Tuning a minibinder against pseudouridine synthase

The target is pseudouridine synthase: MLEAGDDVTYAIEPPRPLDAQAEAIALDVVYEDGDLLVVDKPAGMVTHPAHGATDGTLVNALLAHVEHLPGERIRAGLIHRLDRDTSGLLLVAKTDDALGTLGRAMQARYIEREYRGIVVGVPDDPAGTIRGAIGRDPRNRMKYAIRSEGKPAVTHYELRERLAGASELTFRLETGRTHQIRVHMAALGHPVVNDPIYGRSDSRLPLPGQALHAWRLRFKHPRTKQMLSFESEPPPEYLATLALFRRSEPGRG

The starting binder is: MSEELKKMRERIKENLKDTGVADVEIEETITKELVTKLVTLFDKNGKILGPYELIRANYEYLLSQ

Modelled complex:
């Protein structure tokens, strides 16, 4: 409970209701047809308007790109989200039918999402599954944690490459809880590299935040039922981070 | 507890020390199909914050067949 004090003296007006306006922001469109859009979100861009990030979000860019998006304006046809500093593929519905069908497919786990990420150290097992419910940290609303009262969360990982003091993994998610990969990997003692919340920031790295990229997306088209697959190469700052960890490996000079 | 599990326990404790986790217990269960580590996280008062499972295939058994 907030007590009377410094924070209270600074909060003189109630927060404005969230809304979203179209903004002419560059949008990396990987695929588009009449029913859906696949975009490649850069790290550093917030997905939806929220307190502290009301403009310059992916939603603002989408509203400028597509005249009429289904669902609430603040969501702009999105059925899932990425953290601000996570880059990569996002699926957007352009019609009400696509939104409903893709939303149900996401809930039923028929939409395959795969990530690449760099973690501190090397997990003991080269492949494994982390099953642990995730809920809010009651002491810090910006954090999530393993909590028995939280929502079910399941993350699969596989080692992709050993690095100097680190490793690159691929991740497959059965669930999409907020900060899920970051919380689960931190719980193993192998936090995502450069994660300012669950690990340690490293100013030497060319990343705006955690080393995590939404790499692959595979799903049935909501109308034609054709299987669609997409892959996004990690952004230059992620690849530069990989290169730094490769150069630091003993014996490479 | 095996030396491997002791190292894992200490790594988890160190990484989560600023999150309210004060202690960690690990219980390993091995079946023909799976190796499961049940990791239980505790706060400074001994309250269980939540368990998680780390699960892998039991390759040692499967390869020995």

All structures and effects on binding described here are computed predictions, not measurements.

The first variant pairs G50→D with Y52→I in the binder's third strand. G50 grazes target I146, R147 and S148, while Y52 rests against target I146, A187 and L188 and hydrogen-bonds to the A187 backbone. If the binder carried both substitutions, would it bind more strongly?

Prediction: No, binding would be far weaker, so the starting design remains the current lead. The variant finds no reliable position on the target. Losing the aromatic ring or crowding the glycine site could be responsible, but the two cannot be separated.

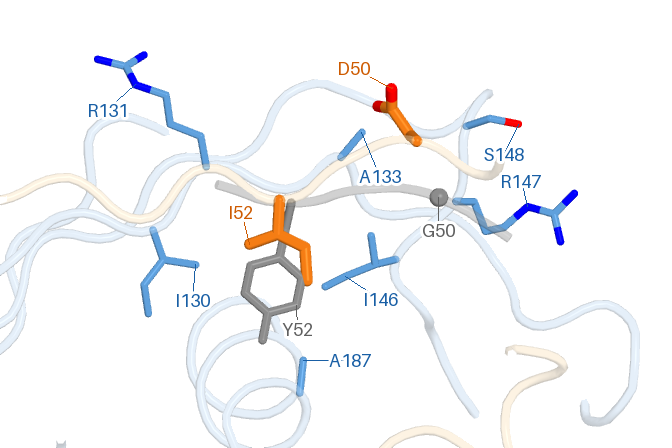
Y52→I and G50→D (old side chains gray, new orange) are shown with target residues in blue, including I146, R147, S148 and A187. These views use one predicted model apiece and draw its polar contacts as dashes; the text counts only contacts that most of the models share.

In the binder's first helix, N15 hydrogen-bonds to the backbone of target A186 and lies against G189 and P191. Is N15→M worth making?

Prediction: Probably not; binding is expected to fall sharply. No convincing complex emerges. Methionine is longer and cannot donate that hydrogen bond, suggesting that the site suits a compact polar group.

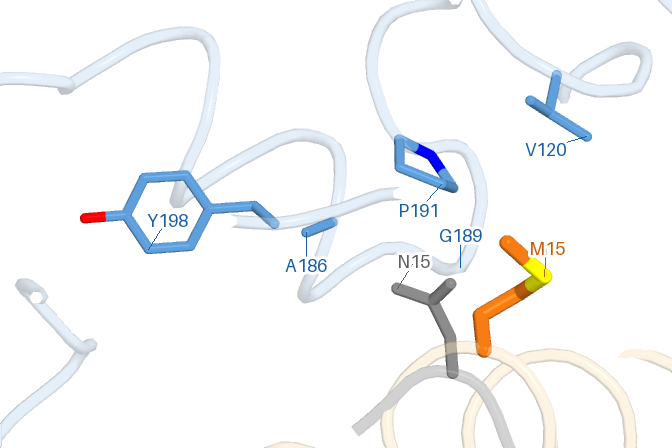
N15→M is shown with target A186, G189 and P191.

Binder L41, in the second strand, leans on target I146. Does L41→I tighten or loosen the modelled complex?

Prediction: It loosens it. Isoleucine still meets I146, but binder R11, I12 and N15 lose contacts with target H190, L188 and A186, respectively, despite new hydrogen bonds elsewhere. Branching nearer the backbone may nudge the binder out of its seat.

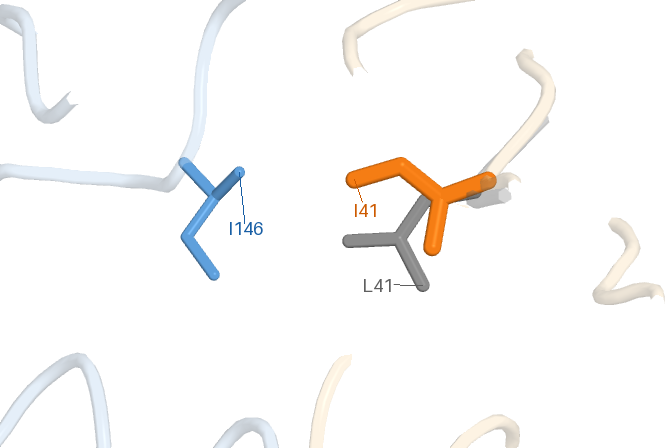
L41→I is shown with target I146.

Binder E4, early in the first helix, has no consistent partner on the target. Does E4→I weaken or strengthen binding?

Prediction: Neither; it is about steady, and the substitution is not kept. Isoleucine only brushes target D124, so the position is probably too peripheral to matter much.

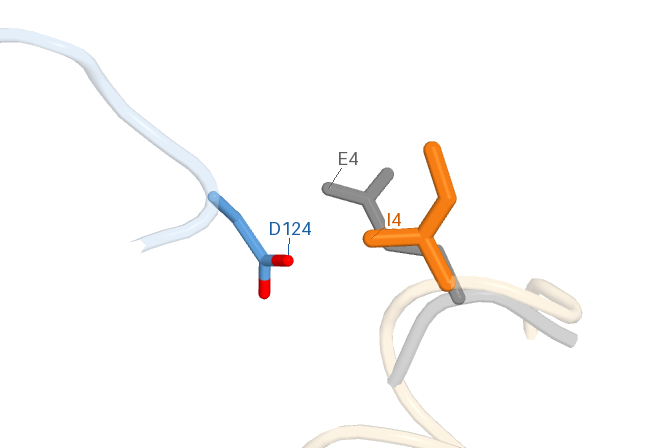
E4→I is shown with target D124.

In the binder's third strand, L49 lies against target R147 and shares a backbone hydrogen bond with S148. What does L49→Q do to binding?

Prediction: It weakens binding greatly. The binder can no longer be placed with confidence. Glutamine could make the same backbone bond, so its flexible polar side chain may be unsettling the local packing or strand shape.

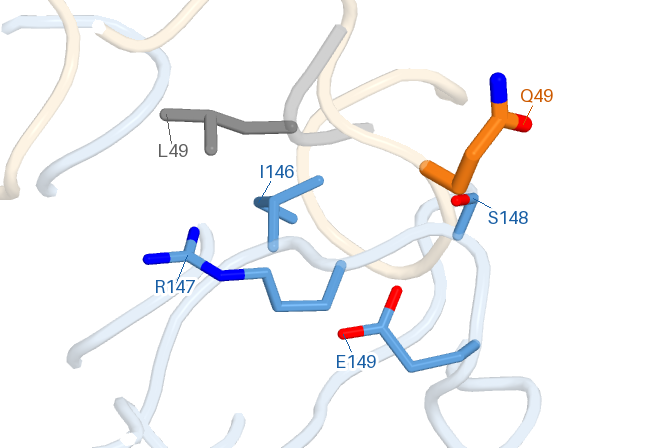
L49→Q is overlaid on the earlier design's pose, beside target R147, S148 and E149.

Further along that strand, binder P51 lightly touches target G132, I146 and S148. Does P51→S reduce binding?

Prediction: No, it increases it, and this variant becomes the current lead. Serine only skims target G132, A133 and I146, so contacts do not explain the gain. Removing proline's rigid ring may let the strand take a more favorable shape.

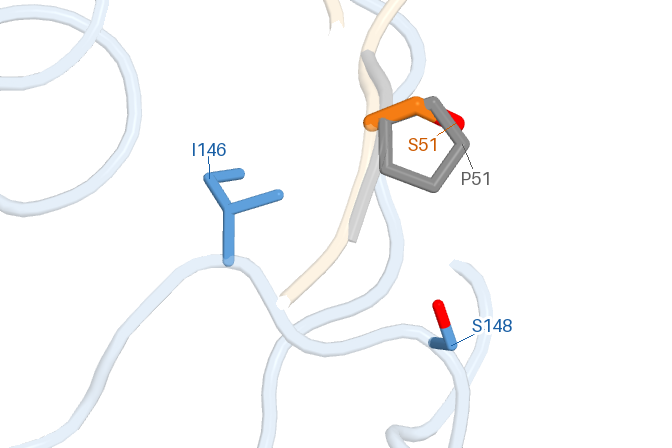
P51→S is shown with target I146 and S148.

Binder L54, also in the third strand, nestles against target L188. If the current lead carried L54→S, would binding get stronger?

Prediction: No, it would weaken instead. Serine hardly reaches target T129 and L188, and binder R11 loses a hydrogen bond to the L188 backbone. Contacts gained elsewhere apparently cannot replace the hydrophobic fit between two leucines.

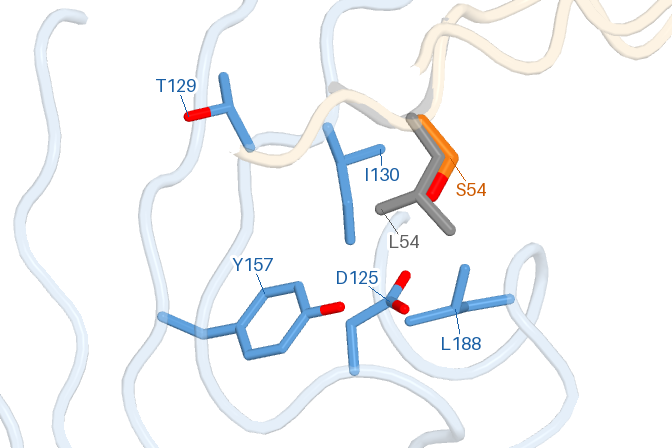
L54→S is shown with target T129, I130, Y157 and L188.

On the binder's first helix, R11 forms a salt bridge with target D124, hydrogen-bonds to H190 and the L188 backbone, and lies along G189 and H190. Binder G50 sits lightly beside target I146, R147 and S148. Is R11→S with G50→H worth making?

Prediction: Probably not; a large drop in binding is expected. S11 retains only a faint touch on target G189. H50 meets target I146 and R147 and bonds to the I146 backbone, but binder L41, L49 and Y52 each lose a contact. The missing arginine, the added bulk or both could be to blame.

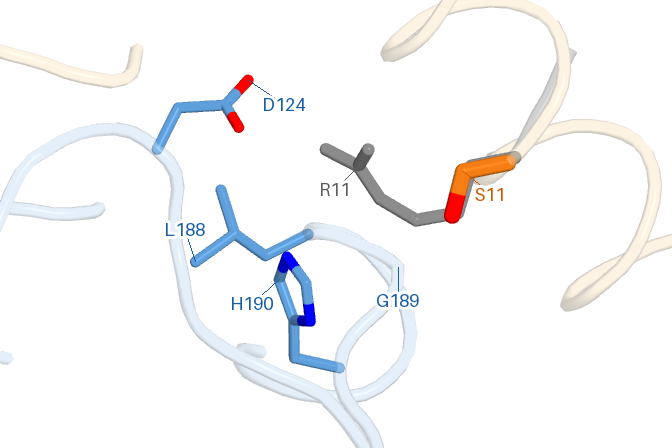
R11→S is shown with target D124, L188, G189 and H190.

In the binder's loops, G20 just reaches target R139, while K32 makes no lasting target contact. Do G20→E and K32→P together tighten or loosen the modelled complex?

Prediction: They tighten it, and both join S51 in the current lead. E20 lies against target R139 and forms a salt bridge with R147, despite the nearby negative charge of D137. Binder L49 adds a hydrogen bond to target S148, and binder Y52 now meets target I130. Reaching the two arginines plausibly helps, though proline may also contribute by stiffening its loop.

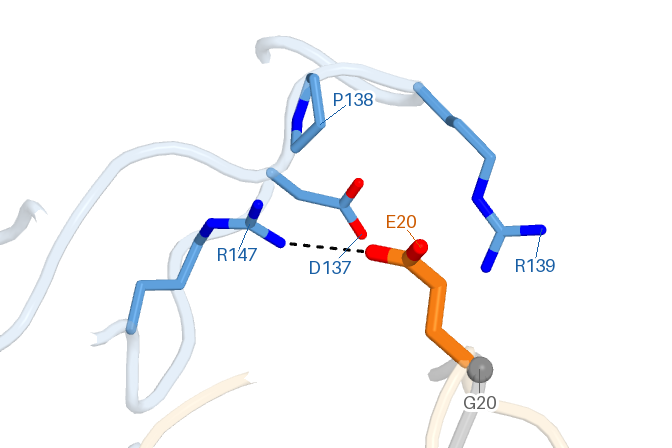
G20→E is shown with target D137, P138, R139 and R147.

In the current lead, L16 of the first helix only grazes target A186 and A187, and binder E20 engages target R139 and R147. Does L16→S with E20→D weaken or strengthen binding?

Prediction: Neither; it stays about level, and the current lead stands. S16 has no regular target contact, while D20 keeps both arginine interactions. The shorter acid seems to suffice and the leucine seems dispensable, although opposing effects could cancel.

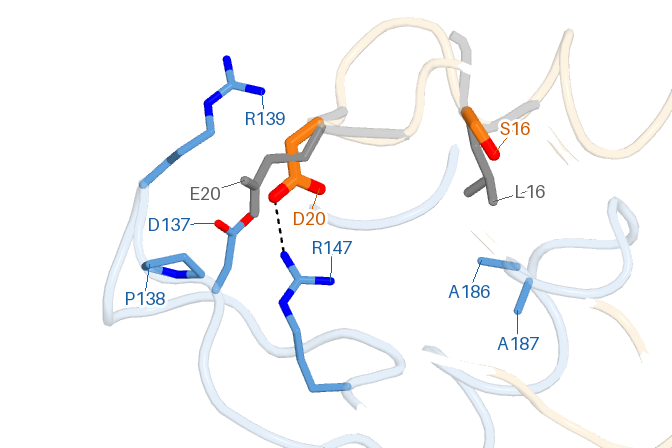
E20→D and L16→S are shown with target R139, R147, A186 and A187.

Binder L49 now holds target S148 through its backbone. Binder Y52 sits among target I130, I146, A187 and L188, hydrogen-bonding to the A187 backbone. What do L49→T and Y52→F together do to binding?

Prediction: Nothing notable, and neither is carried forward. T49 preserves the backbone bonds, perhaps because threonine suits a strand better than glutamine does. F52 loses the hydrogen bond and the I130 contact but keeps the other three partners, suggesting that the ring matters more than its hydroxyl.

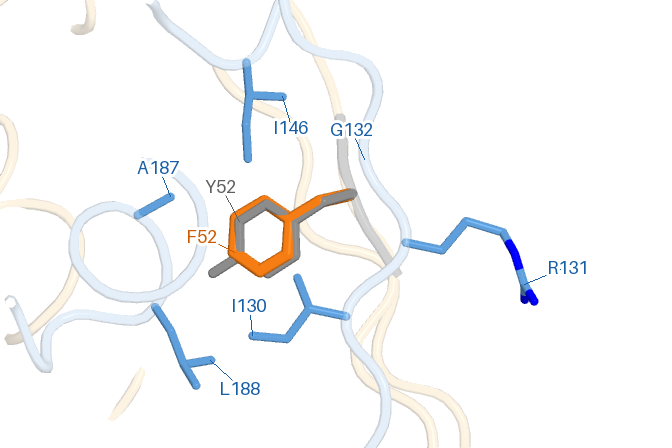
Y52→F is shown with target I130, I146, A187 and L188.

In the third strand, binder E53 pairs with target R131 through both a backbone hydrogen bond and a salt bridge. Does E53→D reduce binding?

Prediction: No, binding holds, and the current lead is unchanged. Aspartate keeps the backbone pairing without the salt bridge, so that bridge appears inessential.

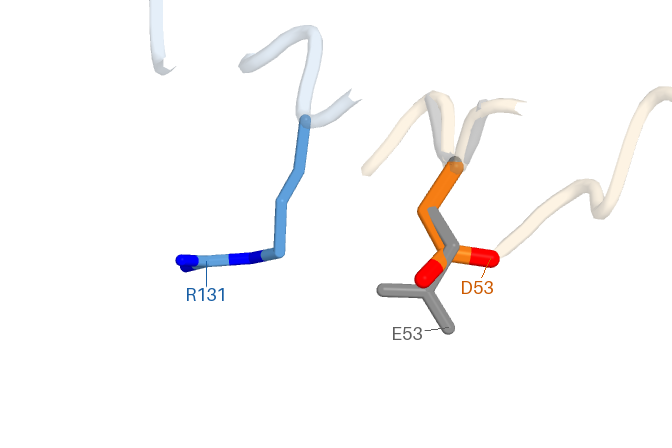
E53→D is shown with target R131.

The binder's loop residue E20 contacts target R139 and R147 while sitting near the like charge of D137. If the binder carried E20→Q, would binding get stronger?

Prediction: No, it would stay about the same, so E20 remains. Glutamine still lies against R139 and hydrogen-bonds to R147. Relief from repulsion by D137 may offset the lost salt bridge.

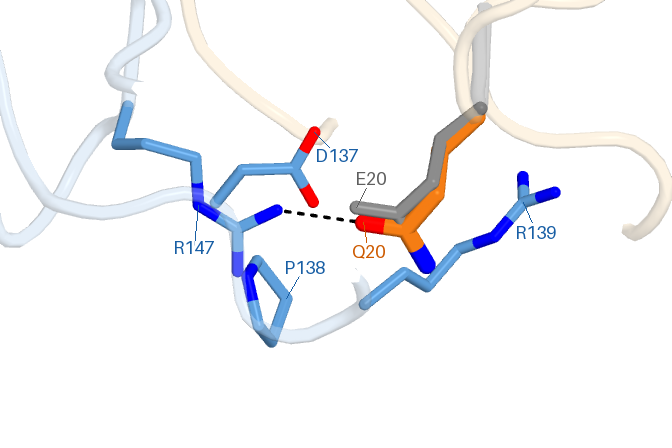
E20→Q is shown with target D137, R139 and R147.

Back in the third strand, binder S51 makes glancing contact with target R131, G132, A133 and I146. Is S51→H worth making?

Prediction: Not for binding; little change is expected, and serine stays. Histidine brushes the same residues. This fits the idea that the earlier gain comes from removing proline more than from anything particular to serine.

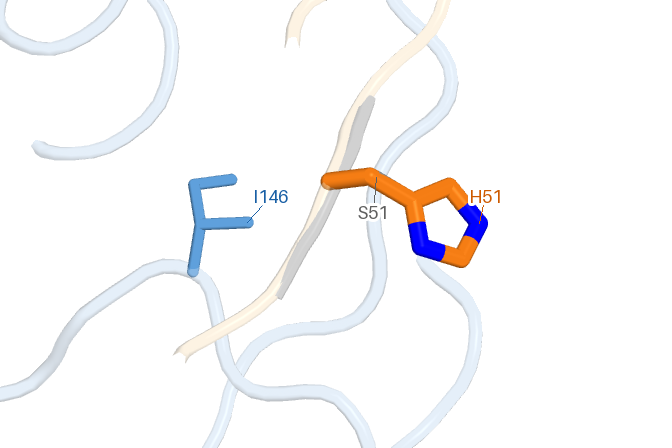
S51→H is shown with target I146.

Binder E53 ties the third strand to target R131 by backbone and side chain. Does E53→S tighten or loosen the modelled complex?

Prediction: It loosens it greatly. The S53 backbone pairs with target T129 instead, and binder L54 meets target Y157, suggesting that the strand slips out of register. Since aspartate is tolerated, a negative charge near R131 may help align the strands even without a direct salt bridge.

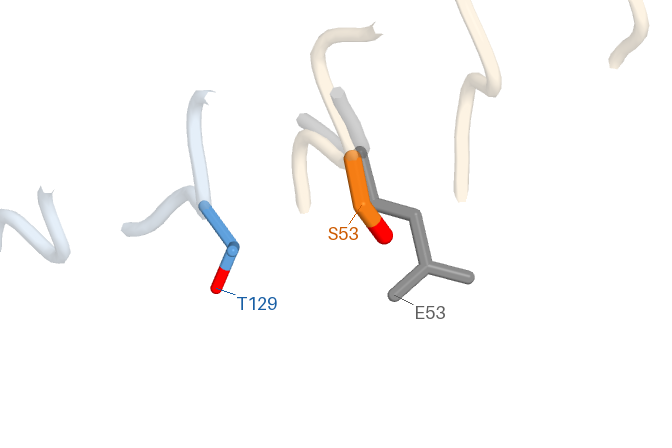
E53→S is shown with target T129, with the earlier binder overlaid on the variant's pose.

Binder R11 reaches from the first helix to target D124, L188, G189 and H190, while binder L41 meets target I146 from the second strand. Does R11→Q with L41→V weaken or strengthen binding?

Prediction: It weakens it by a wide margin. Q11 merely skims G189 and H190, V41 loses its hold on I146, and binder I12 and Y52 come away from target L188. Both shorter side chains probably lack the necessary reach, though their shares of the loss are unknown.

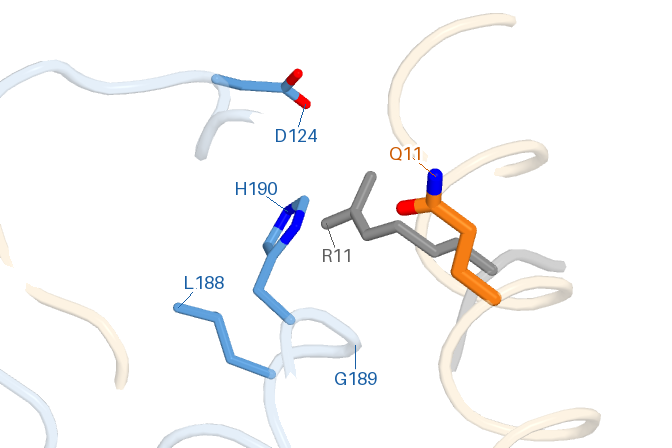
R11→Q is shown with target D124, L188, G189 and H190.

The best design overall carries G20→E, K32→P and P51→S, and is predicted to bind far better than the start, with a confidently modelled interface: MSEELKKMRERIKENLKDTEVADVEIEETITPELVTKLVTLFDKNGKILGSYELIRANYEYLLSQ

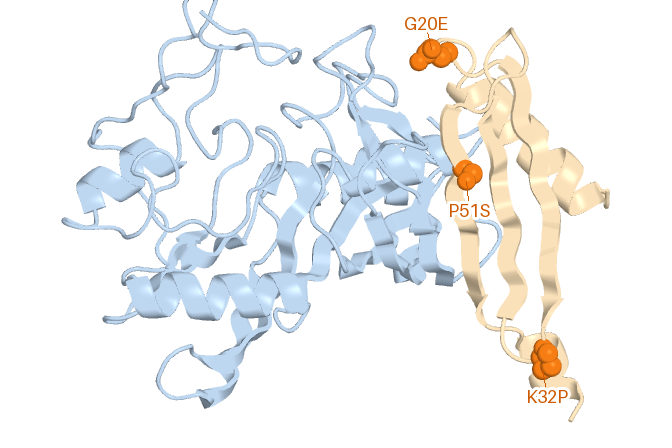
The final complex is shown with the target pale blue, the binder pale orange and the side chains from G20→E, K32→P and P51→S as orange spheres.

Against this target, the predictions favor a binder strand that pairs backbone to backbone, with positions 49, 53 and 55 meeting target S148, R131 and T129. Along it they favor leucine or possibly threonine at 49, serine or histidine at 51, and an acid at 53. An aromatic ring at binder position 52 and leucines at 41 and 54 cover the target's hydrophobic patch around I146, A187 and L188.

On the first helix, they favor N15 for the backbone of target A186 and probably R11 for target D124 and H190. At binder position 20, glutamate, aspartate and glutamine all reach target R139 and R147. Binder K37 and R56 form salt bridges with target D125, though their importance is untested.

The predictions argue against methionine at binder position 15, isoleucine at 41, glutamine at 49, proline at 51, and serine at 53 or 54. Shortening R11, enlarging G50 or removing the ring of Y52 also looks risky, although that evidence comes only from paired substitutions.